# Mutating a minibinder against a DUF2288 domain-containing protein

The target was a DUF2288 domain-containing protein from Betaproteobacteria, and the starting design was an 81-residue minibinder.

Target sequence: MTTPLELMRAKLNTETAKADWAELLPFFAKGQLILVSSQLDLVEVAAHIATNDTANVHAWMSSGQLIKLDDETAMDWEQRKPAIWTVVVAPWILVQERGH

Starting design: MKRIARLFFRSYIDQLREALEEAGSYRGLSAEEIFAFLDEVDEEFSDEDLEEFFETYDFDGGPYSFLDALMRYAAEWRARQ

Predicted starting complex, target first:
């Protein structure tokens, strides 16, 4: 039997996409971007958020592995224009720079 | 490549689906009526219309607040057609 978490992970995996910083900028301005540590699986984190796993999400936030995107990183991404992986779990956009 | 506003829209629909599975209705509208409305919006609104909605309308980020804001936007949008 497939669990709700497994179903959500599969769905979000199909919705994962690269975005340019220009597309993300309006959402950064509204404080909706969450930076995901390169040590974490983006889709896995998104699935836990989407299924209300408050314990894991709180642990990741407390350890600094999930943070609201800061101005320094935003400026760096505007300058370097790297590929940015995204997953949307409203009201948030989870973002991660691959290979970092 | 992808239109983020459309993904936001669909992510909120997923949240509404979960909420309405329990509640059955909201503000006198059945779940079926609400999803018929949302299907119409998904079909009729351009990505640019959805971008305008998310940039213009304030709500607290919850699915019902999203629905209330969207219904107001859609009424205004239809009046312009």
């Amino acid at each position: 039997m497939t669990t709700p978490l497994e179903l959500m992970r599969a769905k979000l995996n199909t919705e994962t996409a690269k975005a340019d910083w220009a597309e993300l900028l309006p959402f950064f301005a509204k404080g909706q971007l969450i930076l995901v540590s390169s040590q974490l699986d983006l889709v896995e984190v998104a699935a836990h958020i989407a299924t209300n796993d408050t314990a894991n999400v709180h642990a990741w936030m407390s350890s600094g592995q999930l943070i609201k995107l800061d101005d320094e990183t935003a400026m760096d991404w505007e300058q370097r224009k790297p590929a940015i992986w995204t997953v949307v779990v409203a009201p948030w956009i989870l973002v991660q720079e691959r290979g970092h | 490549m992808k239109r983020i506003a459309r993904l936001f829209f669909r992510s909120y629909i997923d949240q509404l689906r979960e909420a309405l599975e329990e509640a059955g209705s909201y503000r006198g509208l059945s779940a079926e009526e609400i999803f018929a409305f949302l299907d119409e919006v998904d079909e009729e609104f351009s990505d640019e219309d959805l971008e305008e909605f998310f940039e213009t309308y304030d709500f607290d980020g919850g699915p019902y607040s999203f629905l209330d804001a969207l219904m107001r936007y859609a009424a205004e949008w239809r009046a312009r057609q």

All structures and outcomes here were predicted computationally, and none was tested by experiment.

The starting design lay against the target mainly through helix 1. Binder Ile4 met target helix residues Glu23 and Phe27, binder Leu7 rested on target strand residue Val88, and binder Phe8 reached a largely nonpolar patch around target Phe27 and Ile93. Binder Ser11, Tyr12 and Gln15 gathered at Ala90 in a target loop, while binder Asp14 formed a salt bridge with target Lys11. From helix 3, binder Phe54 made a backbone hydrogen bond to target Lys30. Each mutant was compared with the parent sequence, meaning the best design up to that point.

1. Lys2Ala and Ile4Leu changed a loop lysine that only grazed the target and the isoleucine lying against target Glu23 and Phe27. Relative to the parent sequence, the pair did not appreciably alter the predicted association, and it was not kept. Leu4 retained both packing partners but lost a backbone hydrogen bond to target Glu23, which binder Met1 now touched. A similarly sized hydrophobic side chain seemed an adequate substitute.

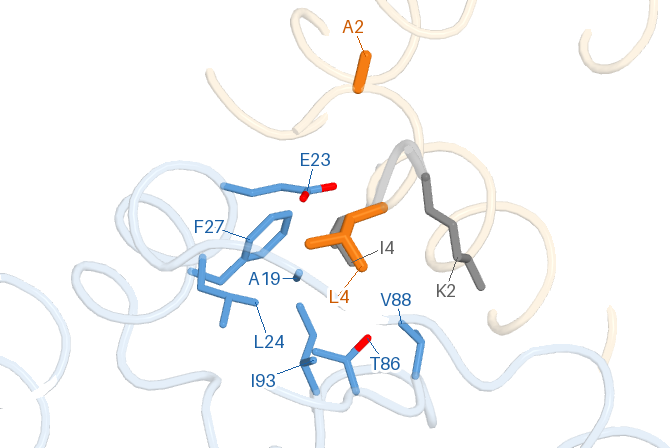
Ile4Leu and Lys2Ala, with old side chains gray, new ones orange and target residues, including Glu23 and Phe27, blue. Here and below, any dashes link polar atoms that lie close in one sampled model; the discussion ignores those that don't recur across predictions.

2. Ser11Val and Phe54Lys replaced residues that hydrogen-bonded to the target's Ala90 backbone and to its Lys30, respectively. Together they were predicted to be highly detrimental to binding and were dropped. The mutant could not be placed reliably on the target. Losing the serine hydroxyl or bringing a positive charge near target Lys30 might have been responsible.

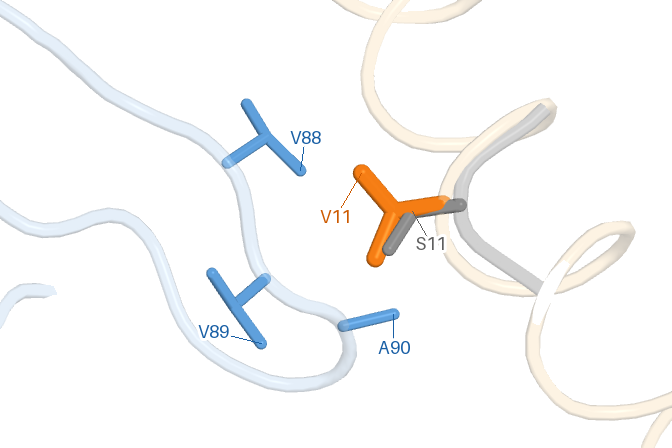
Ser11Val, laid onto the parent sequence's pose, beside target Val88, Val89 and Ala90.

3. Leu7Pro and Ser11Thr altered the helix 1 residues facing target Val88 and Ala90. When placed in the parent sequence, they shifted predicted binding very unfavorably and were discarded. No trustworthy pose emerged. Proline lacks the amide hydrogen needed within a helix, and threonine adds a branch beside its hydroxyl, so either could have disturbed the fit.

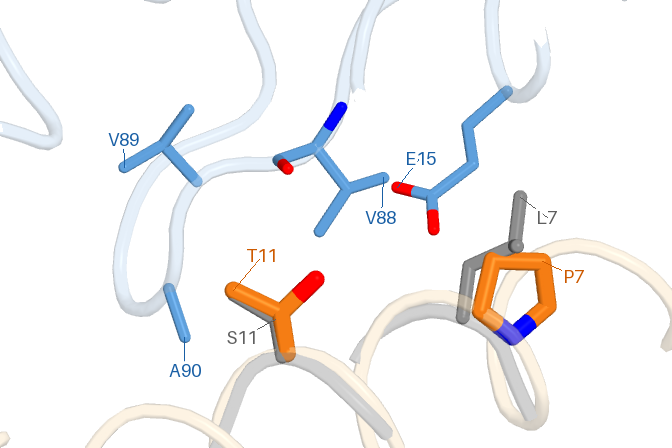
Ser11Thr and Leu7Pro, overlaid on the parent sequence's pose, with target Glu15, Val88 and Ala90.

4. Leu7Phe enlarged the side chain on target Val88, and Asp14Glu lengthened the one paired with target Lys11. This mutant's modelled grip was looser than before, so the parent sequence stayed. Its position on the target was uncertain, leaving no contacts to explain the loss.

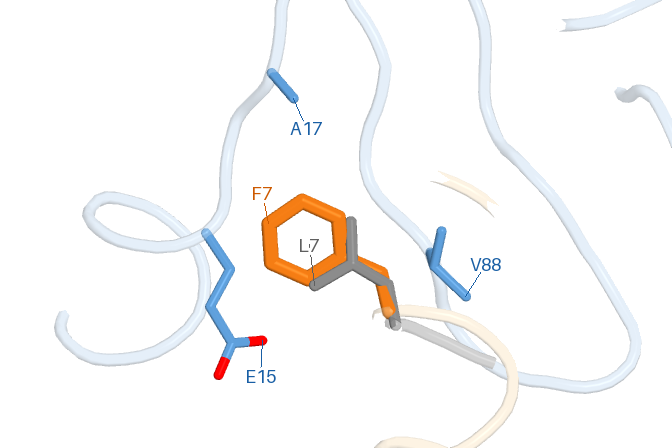
Leu7Phe near target Glu15, Ala17 and Val88.

5. Ser11Ala and Asp14Gln removed the hydroxyl bonded to target Ala90 and the charge paired with target Lys11. They greatly weakened the predicted association and were not retained. There was no dependable pose to inspect. Since alanine is small and suits helices, missing polar interactions seemed a likelier cause than crowding.

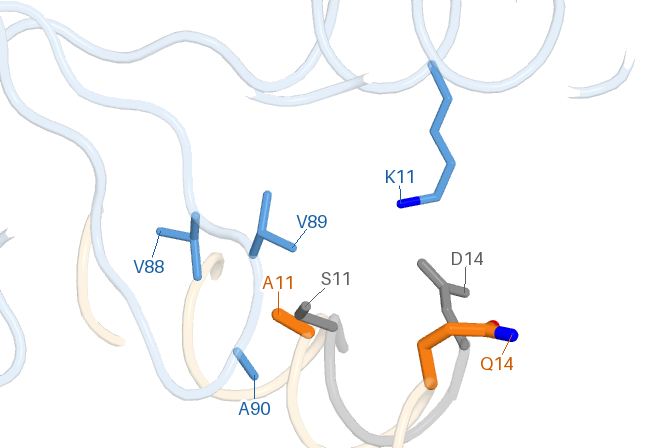
Ser11Ala and Asp14Gln with target Lys11, Val88 and Ala90.

6. Lys2Gly and Ile4Ala trimmed the lightly engaged loop lysine and the isoleucine against target Glu23 and Phe27. Applied to this binder, they were predicted to be very harmful to binding and were rejected. The binder found no convincing placement. Alanine may have been too small to cover the surface that isoleucine and leucine had reached.

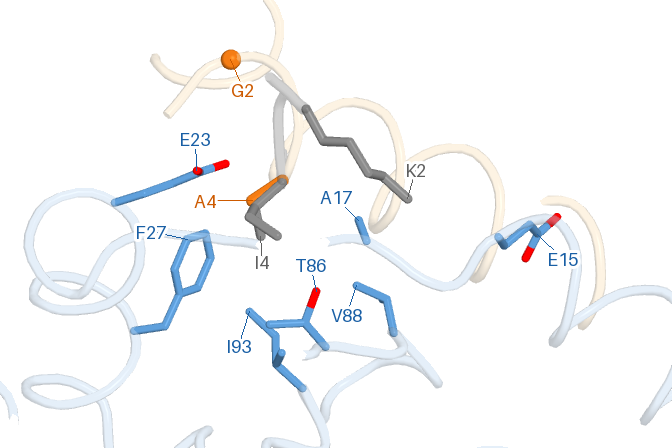
Ile4Ala and Lys2Gly with target residues including Glu23, Phe27 and Ile93.

7. Met1Ser and Tyr57Val changed two loop residues, of which the first brushed target Lys18 and the second had no lasting target contact. They shifted computed binding very favorably, and this mutant became the parent sequence. Ser1 now lay against target Glu23, while Val57 had no steady partner. Binder Ile4 lost its backbone hydrogen bond to target Glu23, and binder Tyr12 its contact with target Pro91. These contacts did not explain so large a gain.

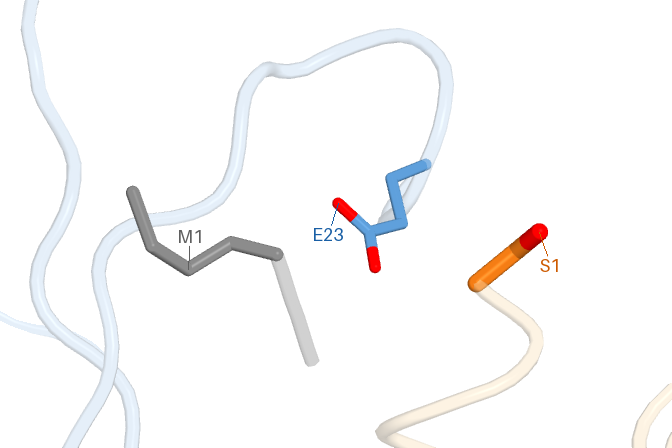
Met1Ser beside target Glu23, with the earlier binder laid onto the new pose.

8. Phe8Met replaced the ring nestled among target Phe27, Val88, Ala90, Pro91, Trp92 and Ile93, and Glu55Gln neutralized a helix 3 residue skimming target Pro26 and Lys30. The mutant's predicted grip was tighter than before, and both mutations were carried forward. Met8 kept all those partners except Trp92, and Gln55 settled on target Pro26. Binder Arg3 and Ile4 gained backbone hydrogen bonds to target Glu23, although binder Ser1 lost its packing there. Flexible methionine may have fitted the patch more easily, but its effect was not isolated.

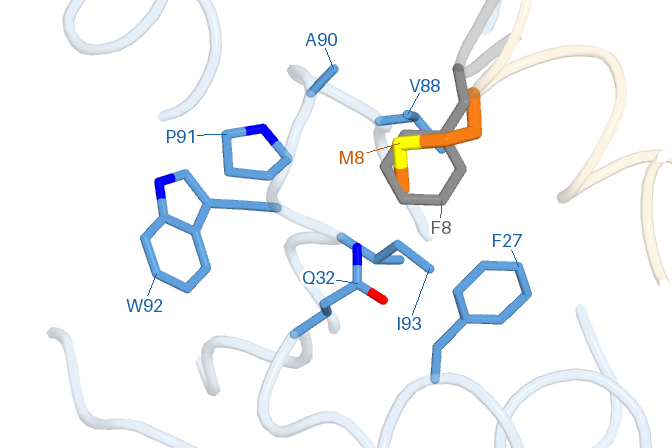
Phe8Met among target Phe27, Val88, Pro91, Trp92 and Ile93.

9. Lys2Arg and Met8Trp changed a residue at the fringe of target Glu23 and the methionine in the nonpolar patch. Relative to the parent sequence, they sharply weakened the modelled association and were dropped. Arg2 touched target Ala17. Trp8 reached target Gln32 and hydrogen-bonded to the target's Pro91 backbone but missed its Ile93, and binder Gln15 stopped packing against target Ala90. The bulky ring possibly sat less deeply in the patch.

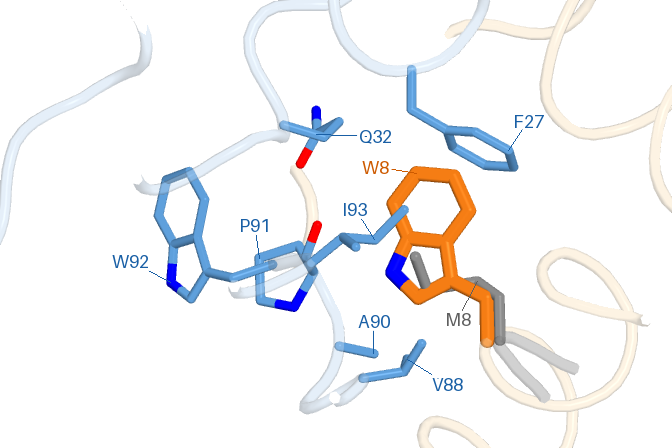
Met8Trp with target Phe27, Gln32, Pro91 and Ile93.

10. Met8Trp, in the same patch, was next paired with Tyr12Met, whose tyrosine had covered target Ala90 and Pro91. The combination was predicted to be strongly detrimental to binding and was not kept. Trp8 only grazed the target and Met12 held target Ala90 alone, while contacts around target Lys30 rearranged. Two large losses sharing tryptophan suggested that it was too big here.

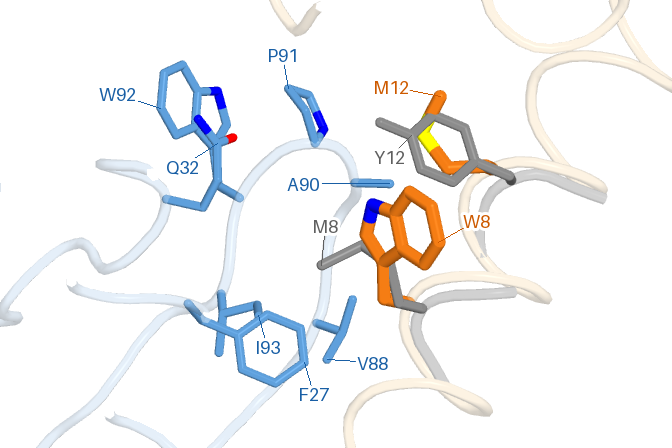
Met8Trp and Tyr12Met with target Phe27, Val88, Ala90 and Pro91.

11. Leu7Phe altered a residue then touching target Glu15 and Val88, and Asp58Lys reversed a loop charge in faint contact with target Lys30. They left predicted binding about where it was, and the parent sequence stood. Phe7 kept both partners, whereas Lys58 had none. Binder Phe54 lost contact with target Phe27, and binder Val57 a backbone hydrogen bond to target Lys30. Phenylalanine's apparent acceptability cast suspicion on Asp14Glu in mutant 4, though the backgrounds differed.

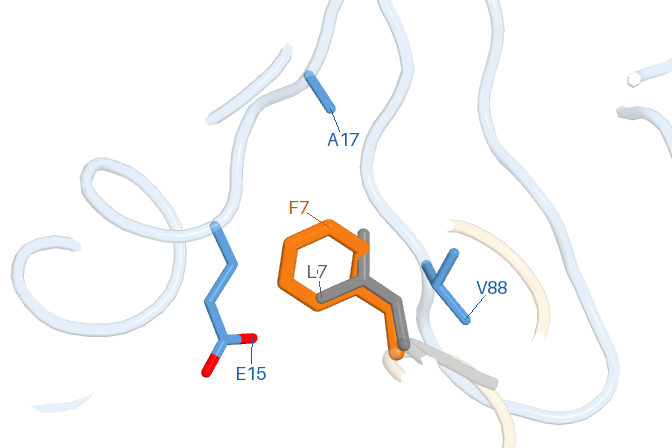
Leu7Phe alongside target Glu15, Ala17 and Val88.

12. Lys2Gly removed a side chain that scarcely met target Glu23, and Gln55Glu restored the original glutamate over target Pro26. This mutant's computed grip was tighter than before, making it the parent sequence. Gly2 remained peripheral, and Glu55 added a backbone hydrogen bond to target Lys30. Binder Asp58 formed a salt bridge with that lysine, and binder Ser1 hydrogen-bonded to target Glu23. Extra negative charge near the lysine, a more flexible terminus, or both may have helped. The result also pointed toward Ile4Ala as the problem in mutant 6.

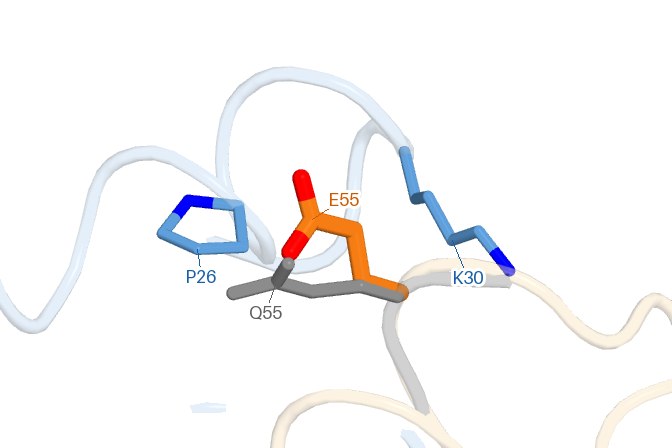
Gln55Glu beside target Pro26 and Lys30.

13. Met8Arg changed the methionine spanning target Phe27, Val88, Ala90, Pro91 and Ile93, while Glu51Met changed a helix 3 residue just within reach of target Glu23 and Pro26. They severely weakened the predicted association and were discarded. Arg8 held only target Phe27 and Val88, Met51 made no steady contact, and both backbone hydrogen bonds to target Glu23 vanished. A charge was probably costly in such nonpolar surroundings.

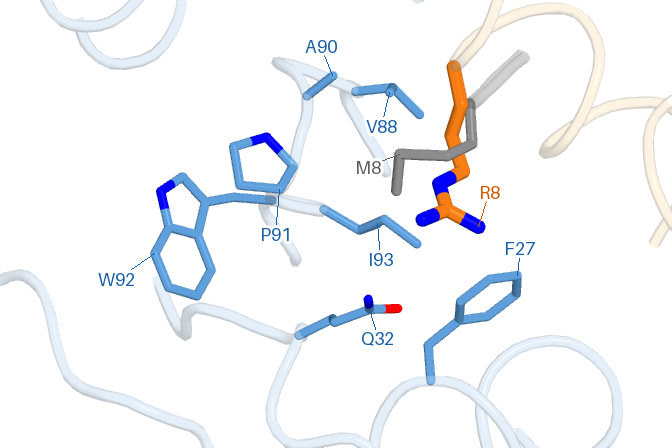
Met8Arg among target Phe27, Val88, Ala90, Pro91 and Ile93.

14. Gly2His added a side chain at the edge of target Glu23, and Gln15Tyr replaced a residue hydrogen-bonded to the target's Ala90 backbone. The pair was predicted to be roughly neutral for binding and was not adopted. His2 stayed marginal, Tyr15 lay against target Ala90 without the hydrogen bond, and binder Ser1 lost its bond to target Glu23. Neither bond appeared essential.

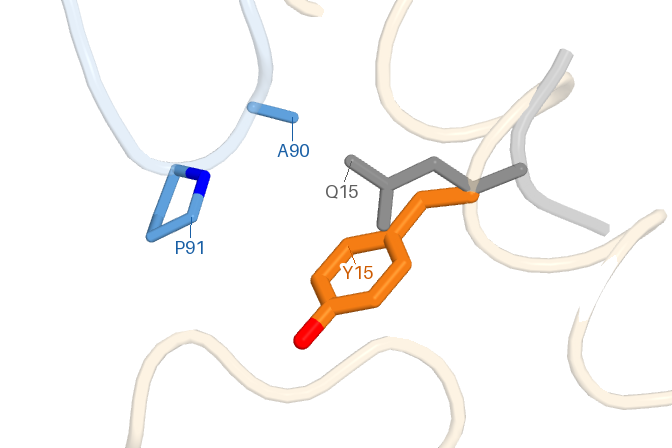
Gln15Tyr next to target Ala90 and Pro91.

15. Ser11Tyr and Tyr12Met changed the serine bonded to target Ala90 and the tyrosine over target Ala90 and Pro91. Placed in the parent sequence, they caused a large unfavorable shift in expected binding and were rejected. No reliable complex was obtained. Tyrosine at binder position 11 may have been too large for the close approach that serine allowed.

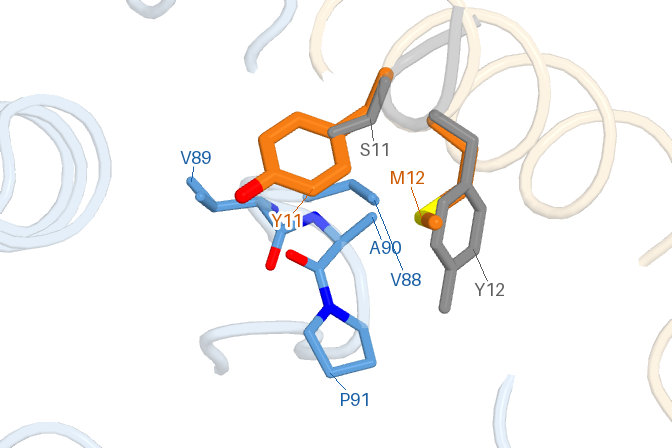
Ser11Tyr and Tyr12Met, laid onto the parent sequence's pose, with target Val88 through Pro91.

16. Ile4Pro replaced a residue contacting target Ala19, Glu23, Phe27, Thr86 and Ile93, and Ala5Ile enlarged one that brushed target Phe27. The mutant's predicted grip was looser than before, and it was set aside. Pro4 touched target Glu23, Leu24 and Phe27, and Ile5 leaned on that phenylalanine, but both backbone hydrogen bonds to the glutamate disappeared. Proline's missing amide hydrogen and shorter reach were plausible causes.

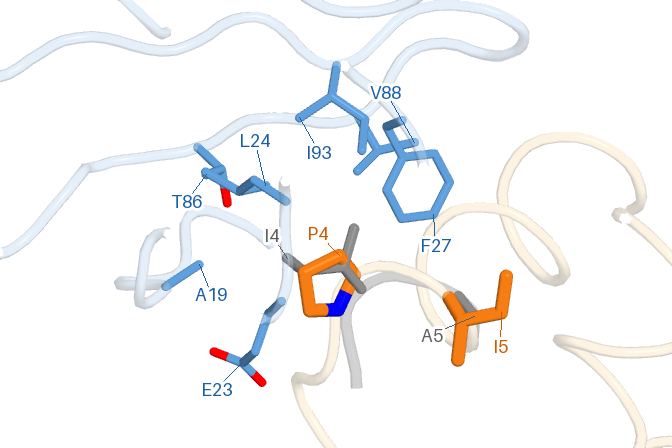
Ile4Pro and Ala5Ile with target Ala19, Glu23, Leu24 and Phe27.

17. Ser1Val changed the serine bonded to target Glu23, and Phe54Arg the phenylalanine contacting target Phe27 and Lys30. They greatly weakened the modelled association, so the parent sequence remained. Val1 had no stable contact, and binder Arg3 and Ile4 lost their backbone hydrogen bonds to target Glu23. Arg54 preserved the old contacts but brought positive charge close to target Lys30. Repulsion and a loosened terminus could both have contributed.

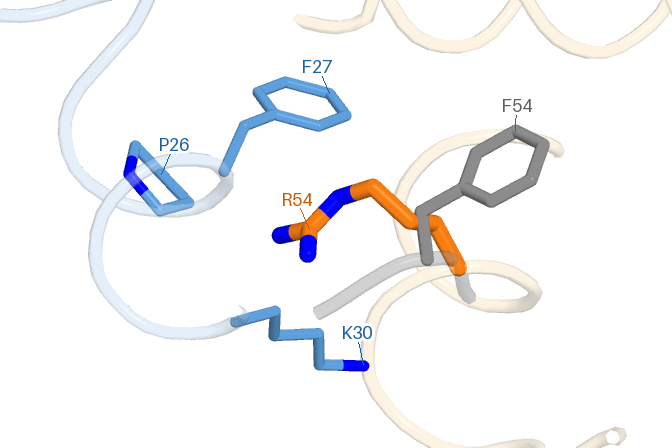
Phe54Arg near target Pro26, Phe27 and Lys30.

The best design overall was mutant 12, which differed from the start by Met1Ser, Lys2Gly, Phe8Met and Tyr57Val. It was predicted to bind far better than the starting design, with a confidently modelled interface.

Final design: SGRIARLMFRSYIDQLREALEEAGSYRGLSAEEIFAFLDEVDEEFSDEDLEEFFETVDFDGGPYSFLDALMRYAAEWRARQ

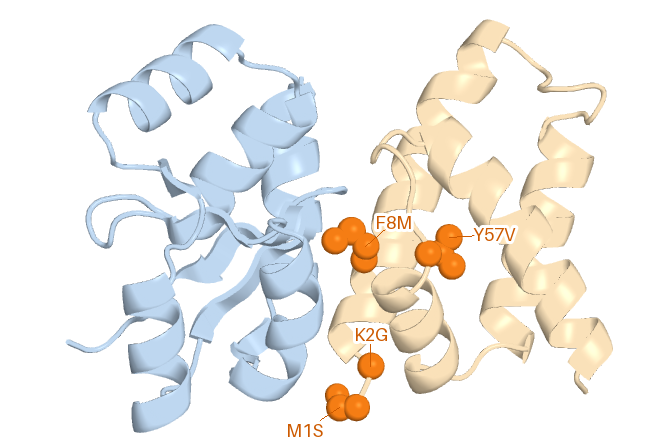
The final complex, with the target pale blue, the binder pale orange and side chains that differ from the start as orange spheres.

Because mutations came in pairs, preferences at single positions remained inferences. The predictions favored a hydrophobic face on binder helix 1, set against the target's Phe27, Val88 and Ile93. That face took isoleucine or leucine at position 4, leucine or perhaps phenylalanine at 7, and methionine at 8. Further along, they favored binder Ser11 bonded to the target's Ala90 backbone, binder Tyr12 over the same loop and binder Asp14 opposite target Lys11, while positions 2 and 15 were more permissive. At the edges, they favored a serine-led binder terminus offering hydrogen bonds to target Glu23, and binder Phe54, Glu55, Val57 and Asp58 around target Lys30. The binder changes they argued against were proline in helix 1, alanine at 4, tryptophan or arginine at 8, every tested replacement for Ser11, and a positive charge at 54.